The target is a bacteriohemerythrin from Zoogloea sp., possibly a single domain of it: MSFETLMFSRIKDLTIGERALDAPRCQLILMATRTARAIMSSTDKARVRPLVHDFAALSARHFSREEDTLNAQGHGELTEHARLHRRYLDTLTAGVARFEAGQLSREELCVLVEDKLVHHILVVDAPLHASRSGTAPP

The starting binder is a nanobody (VHH): QVQLAESGGGLVQPGGSLRLSCSASGGTLSGFFVGWYRQAPGKQRELVASIFPYGGDITNYADSVKGRFTISRDNVEKRVYLEMNNLKPEDTAVYYCNAQRWGLEYWGQGTQVTVSS

Modelled complex:
């Protein structure tokens, strides 16, 4: 069984509050993990920027969909949530620039890509789902 | 570089209990996907329990050990445990700790668990 298959099966067991993590968020965590692994295995520094760029684009599409859902629900935390999404994306852009300048290691960049995303999903999103009265995930 | 060490194996009677411990030197297990594998003589190594690096108690178990084994992470002590209860002769194996992050993979040396009368 491949590492990715094993990781995906376990990601499906994650919860936000008492609800299972939905498939789009599971997929986003998996893609963050894949991106971090590709950064660590790359021998050419020039390959890192397109890897992070592609993940940032995927993340931005997910964030936009989540913000649309919060907006349709009239959720009071939409503005703050959108601000955190923009900050994360800006962090990725700045991280790649610092990496290319020799000011950030591959490992430190992987923390920005994977660990910060997972923290957002599991810690920031959990209170948001609880305050939305426990409706089914979108 | 992370180096793993297992402890807590030994000889125990059927129905008994053991707690295995996996520790890291030269680093931490924080942020790692950690699994306990076992290999009985003449058999392939199999995953018996795993703990996801985020979300606290996100765990998975092989069907053969569900309800009897519990994996846990202690970030203060920097250890991952496998608590094994109601042990059976078929649980006899060498147990290995495996830790993975960002495509890096580390194995411990293994600890023998023998369940026999």
């Amino acid at each position: 069984m491949s590492f990715e298959t094993l990781m995906f099966s376990r990601i499906k067991d994650l919860t936000i509050g008492e609800r299972a993590l939905d498939a789009p968020r599971c997929q986003l965590i998996l893609m963050a993990t894949r991106t971090a692994r590709a950064i660590m295995s790359s021998t050419d520094k020039a390959r890192v920027r397109p890897l992070v760029h592609d993940f940032a684009a995927l993340s931005a599409r997910h964030f936009s969909r989540e913000e649309d859902t919060l907006n349709a629900q009239g959720h009071g935390e939409l503005t703050e949530h959108a601000r955190l999404h923009r900050r994360y994306l800006d962090t990725l852009t700045a991280g790649v620039a610092r990496f290319e300048a020799g000011q950030l290691s591959r490992e430190e960049l992987c923390v920005l890509v994977e660990d910060k995303l997972v923290h957002h999903i599991l810690v920031v999103d959990a209170p948001l789902h609880a305050s939305r009265s426990g409706t089914a995930p979108p | 570089q992370v180096q793993l060490a297992e402890s807590g194996g030994g000889l125990v009677q059927p129905g008994g209990s053991l707690r295995l411990s996996c520790s890291a030197s030269g680093g931490t297990l924080s942020g790692f996907f950690v699994g306990w594998y076992r290999q009985a003589p003449g058999k392939q190594r199999e995953l018996v329990a795993s703990i996801f690096p985020y979300g606290g108690d996100i765990t998975n178990y092989a069907d053969s050990v569900k309800g009897r084994f519990t994996i846990s992470r202690d970030n203060v002590e920097k250890r991952v445990y496998l608590e094994m209860n109601n042990l059976k002769p078929e649980d006899t194996a060498v147990y290995y700790c495996n830790a993975q992050r960002w495509g890096l993979e580390y194995w411990g040396q293994g600890t023998q668990v023998t369940v026999s009368s």

The site is largely helical, mixing nonpolar target residues such as M7, L14, M40 and V111 with charged ones such as R10, D13, E114 and D115. Both chains are numbered sequentially, not by an antibody scheme. All structures and binding effects here are computed, and would need experiments to confirm them. The starting nanobody is the first lead.

## Serine at 101

Is predicted binding better after R101->S, or not? Not; it is worse. The binder's R101, in CDR3, forms a salt bridge with target D115. Serine is short and neutral, and this candidate has no reliable pose, suggesting that the charge pair matters.

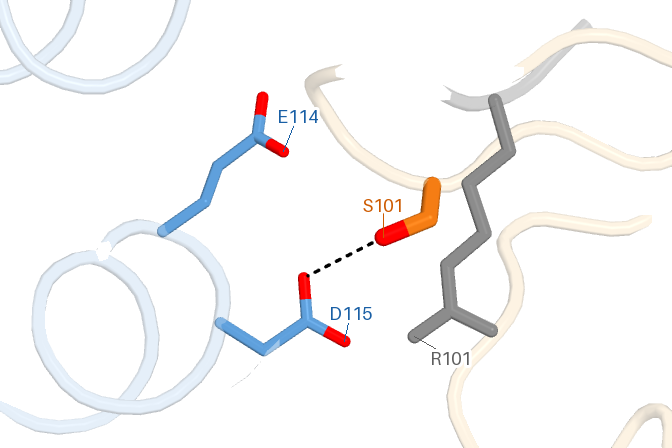
R101->S near target E114 and D115, with the old side chain gray, the new one orange and target residues blue. Dashes in these pictures mark polar contacts in a single prediction; the text counts only contacts that most of the models share.

## Arginine at 54

What affinity change is expected for Y54->R? A decrease. The CDR2 tyrosine rests against target V118, and with arginine the model cannot place the binder confidently. A flexible, charged side chain probably covers valine less well than a ring.

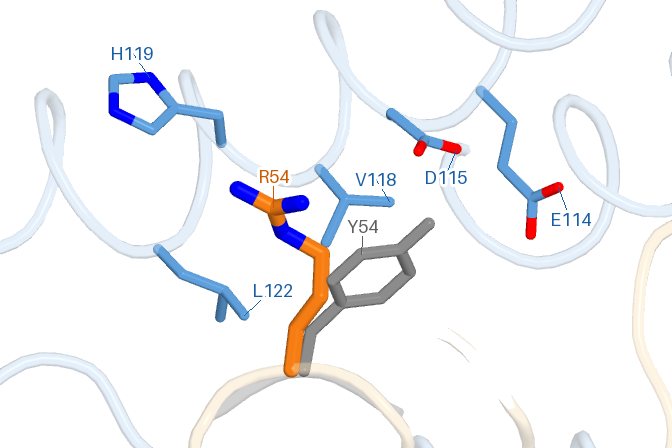
Y54->R laid onto the earlier pose, near target D115, V118 and L122.

## Lysine at 103

Is the G103->K candidate predicted to be a poorer binder than the current lead? Yes, poorer. This CDR3 glycine just grazes target R37. Lysine leaves the pose uncertain, perhaps because it adds bulk and positive charge beside an arginine.

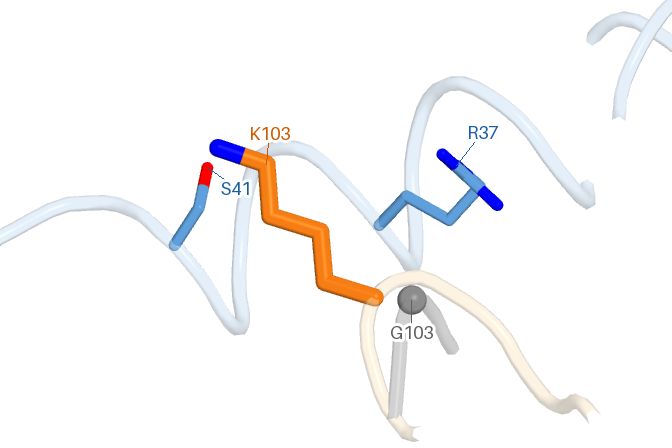
G103->K laid onto the earlier pose, near target R37 and S41.

## Asparagine at 102

Does W102->N improve predicted affinity? No, it drops. This CDR3 tryptophan lies against target A36, M40, E107, C110 and V111 and hydrogen-bonds to E114. Asparagine can make hydrogen bonds but likely cannot fill that space, and no dependable pose emerges.

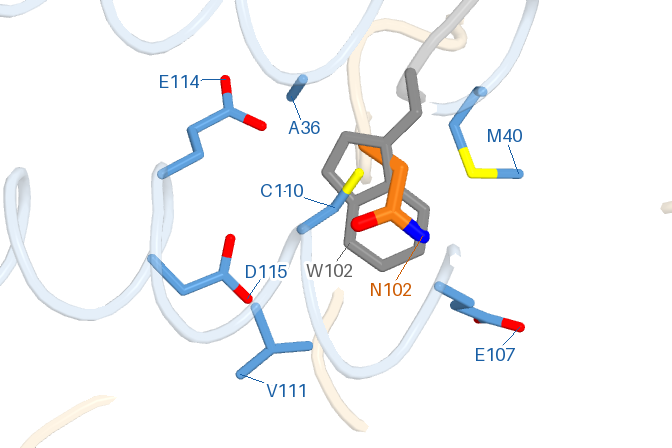
W102->N among target A36, M40, C110, V111 and E114.

## Tryptophan at 52

Which word fits modelled binding after F52->W, stronger or weaker? Stronger. The CDR2 phenylalanine contacts target M7, R10, I11 and L14, and tryptophan keeps all but R10 as the pose shifts. Target R10 trades the binder's N60 for its I58, while binder R101 gains a salt bridge to target E114. The larger ring may seat the binder better on this mostly nonpolar patch. This candidate becomes the current lead.

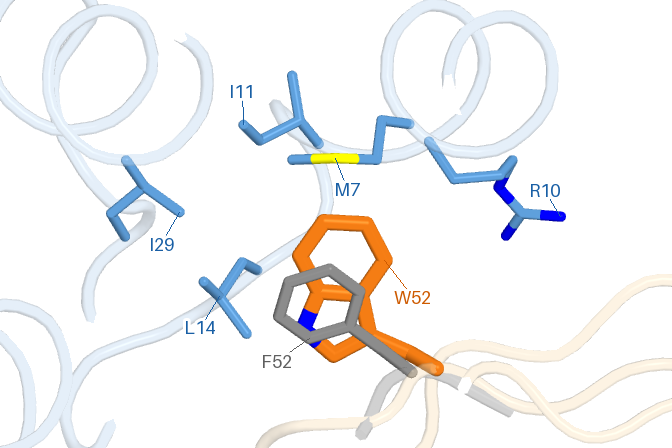
F52->W beside target M7, R10, I11 and L14.

## Leucine at 58

Would I58->L change how the binder is predicted to hold the target? Yes, it holds more strongly. Isoleucine in this CDR2 position touches target R10, D13 and L14; leucine keeps these and adds M7 and I11. Branching farther from the backbone seems to extend its nonpolar reach. The substitution joins W52 in the current lead.

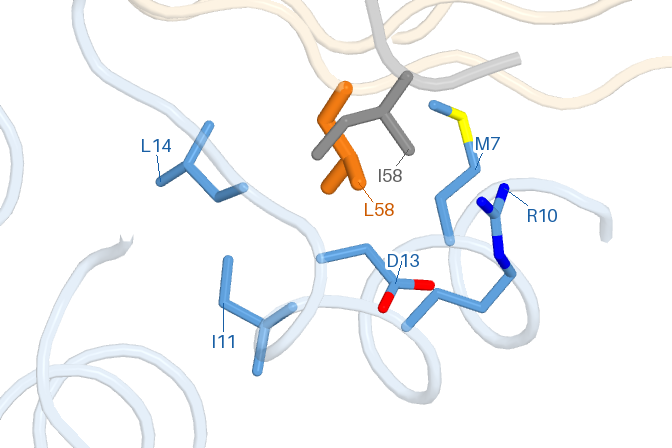
I58->L beside target M7, R10, I11, D13 and L14.

## Tyrosine at 101

After R101->Y, is computed binding better or not? It is far worse. Tyrosine cannot reproduce arginine's salt bridge to target D115, and the pose becomes unreliable. Since small serine also fares poorly, the missing positive charge is a likelier cause than size.

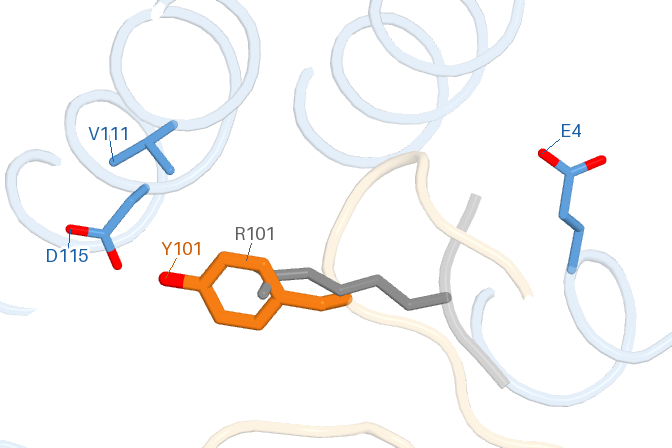
R101->Y near target E4, V111 and D115.

## Methionine at 52

How is affinity expected to change with W52->M? It falls sharply. In the current lead, tryptophan reaches target M7, I11, L14 and L122, whereas methionine meets only M7 and R10. The pose shifts, with binder F33 leaving target E4 and F8 for L6, and binder Y37 losing target F3. A flexible nonpolar chain apparently cannot replace the broad ring.

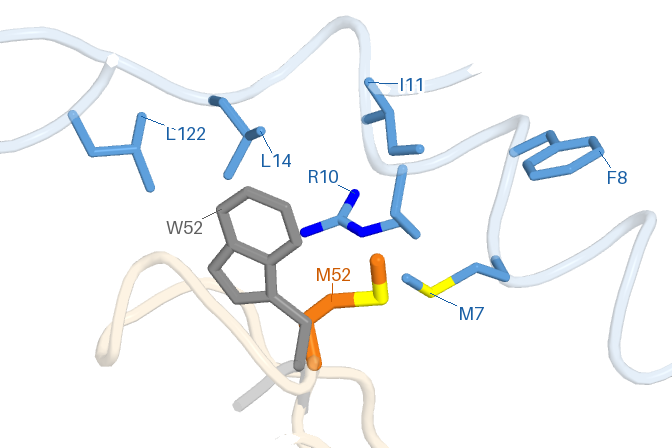
W52->M among target M7, R10, I11, L14 and L122.

## Valine at 102

Does W102->V make a poorer binder than the current lead in the model? Yes, a much poorer one. Tryptophan still covers the target patch around M40 and V111 and hydrogen-bonds to E114, now with a backbone hydrogen bond to E4 too. Valine yields no trustworthy pose, so being hydrophobic seems insufficient without tryptophan's size.

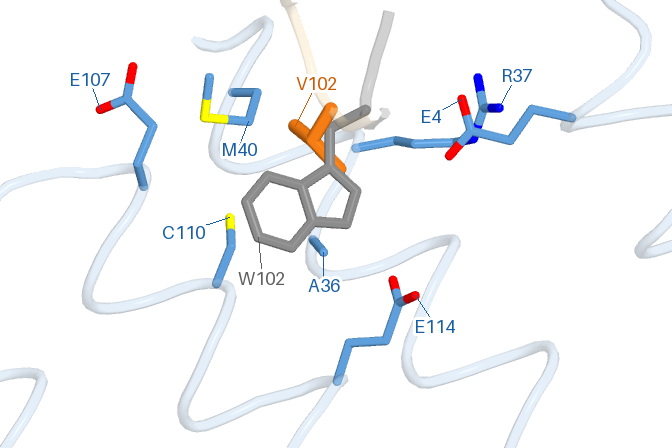
W102->V laid onto the earlier pose, near target A36, M40, C110 and E114.

## Leucine at 98

Can N98->L be expected to improve affinity? Yes, greatly. Asparagine at this CDR3 position contacts target F3, while leucine only brushes R10, so its own contacts do not explain the gain. The pose shifts: binder F33 leaves target F3, E4 and M7 for R10, and binder W52 both lies against R10 and hydrogen-bonds to its backbone. Leucine may act indirectly by favoring this arrangement. The current lead now carries F52->W/I58->L/N98->L.

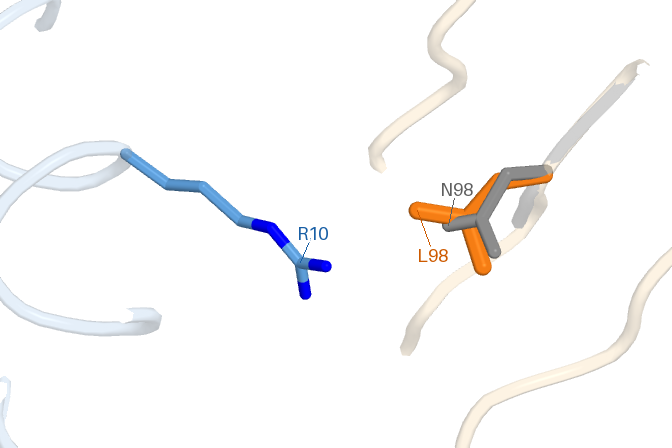
N98->L near target R10, with the old binder laid onto the new pose.

## Glutamate at 103

Is predicted binding stronger or weaker with G103->E? Much weaker. Glycine lightly touches target F3, T33 and R37. Glutamate could in principle pair with R37, yet no convincing pose results. With both charges faring poorly, the position probably needs glycine's small size or backbone freedom.

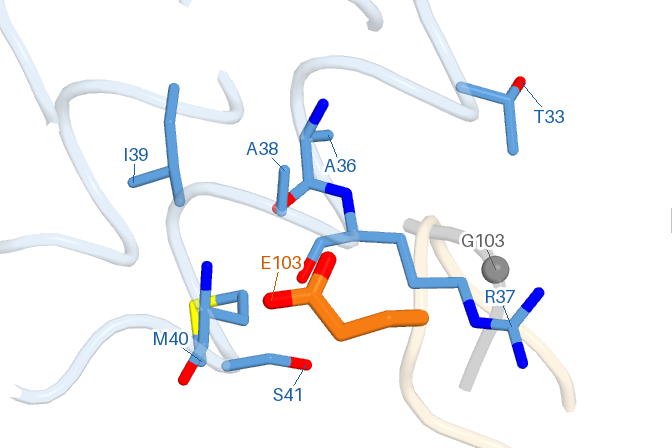
G103->E laid onto the earlier pose, near target T33, A36, R37 and M40.

## Leucine at 33

Would F33->L bind any differently from the current lead in the model? Yes, far more weakly. The CDR1 phenylalanine rests on target R10, but leucine meets F3, E4 and M7 instead. As the pose shifts, binder W52 loses its hold on R10 and binder Y54 loses target L122. New contacts elsewhere evidently do not compensate; a flat ring may suit arginine better.

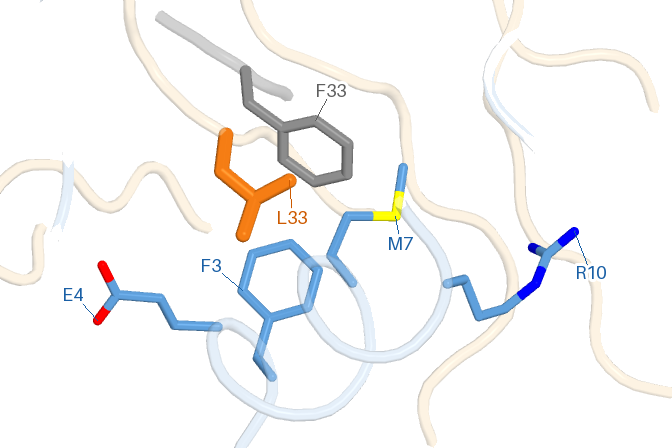
F33->L near target F3, E4, M7 and R10.

## Alanine at 50

Is binding predicted to be better after S50->A, or not? Not; it is much worse. This CDR2 serine only skims target D13, and alanine makes no lasting contact, which hardly explains so large a drop. The pose shifts, however, and binder F33 and W52 both lose target R10. The hydroxyl may help support their arrangement.

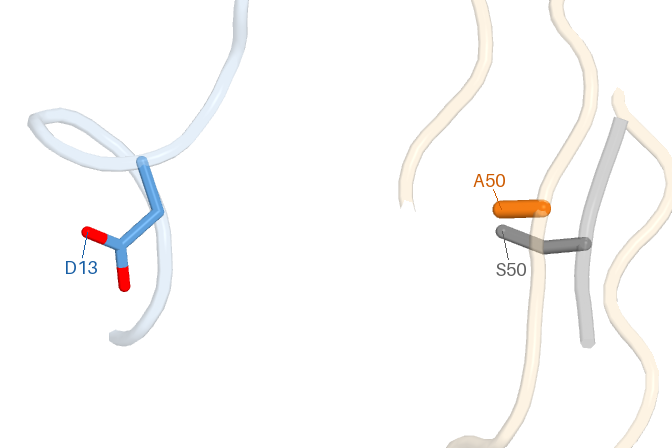
S50->A near target D13.

## Phenylalanine at 52

What is the expected affinity change for W52->F? A large decrease. Tryptophan contacts target R10 and L14 and hydrogen-bonds to the R10 backbone. Phenylalanine, smaller and without a ring NH, touches M7 and L14 and loses that bond. Binder F33 also loses target R10, and binder N60 loses D13, though binder Y54 gains D115. As with methionine, tryptophan's breadth and hydrogen bonding seem hard to replace.

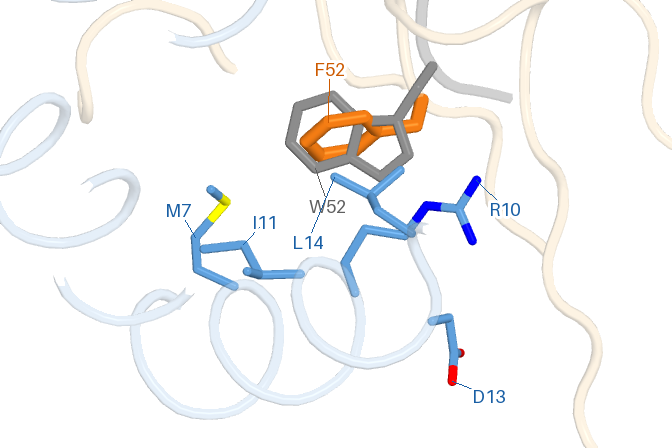
W52->F beside target M7, R10 and L14.

## Glutamate at 102

Is the W102->E candidate computed to bind more poorly than the current lead? Yes, far more poorly. Tryptophan now spans target A36, M40, E107, C110, V111 and E114, with a hydrogen bond to D115 and a backbone-to-backbone one with R37. Glutamate gives no credible pose. Like asparagine and valine it is probably too small, and it also brings negative charge to acidic neighbors.

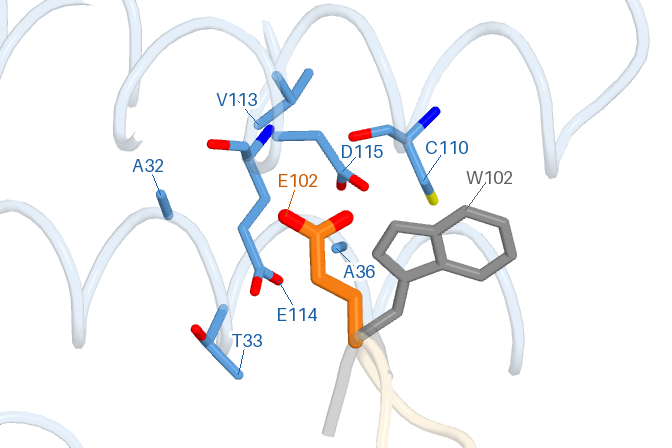
W102->E laid onto the earlier pose, near target A36, C110, E114 and D115.

## Leucine at 31

Does G31->L raise the modelled affinity? No, it lowers it. Neither glycine nor leucine keeps a steady target contact at this CDR1 position, so contacts offer no explanation. Glycine may allow a loop shape that leucine disfavors.

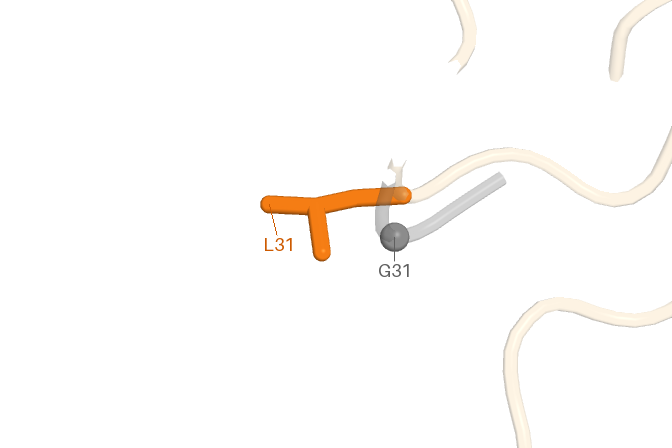
G31->L, with no target residue close enough to draw.

## What this target favors

The best design carries F52->W/I58->L/N98->L. It is predicted to bind far better than the starting nanobody, with a confidently modelled interface: QVQLAESGGGLVQPGGSLRLSCSASGGTLSGFFVGWYRQAPGKQRELVASIWPYGGDLTNYADSVKGRFTISRDNVEKRVYLEMNNLKPEDTAVYYCLAQRWGLEYWGQGTQVTVSS

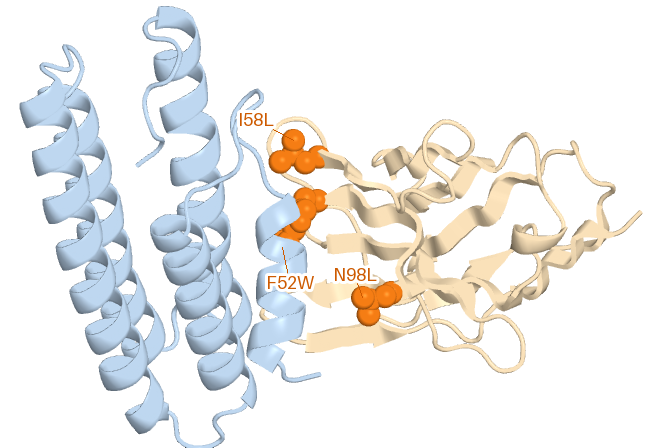
The final complex, with the target pale blue, the binder pale orange and the substituted side chains as orange spheres.

The predictions favor two aromatic anchors on the binder. W102 covers the target's M40, C110 and V111 patch and hydrogen-bonds to D115, while W52, alongside F33, holds target R10. Binder position 101 favors a positive charge facing target D115, and 54 favors tyrosine over arginine against V118 and L122. Leucine is preferred at 58, against target L14, and at 98, where its effect seems indirect.

Other final contacts go untested by substitution: binder N60 with target D13, Q100 with M7, L104 with M40, and a salt bridge from E105 to R10.

The predictions argue against shrinking the binder's rings at 33, 52 or 102, removing the charge at 101, or losing the hydroxyl at 50. They also favor keeping glycine at 31 and 103, a reminder that residues with little target contact can still matter.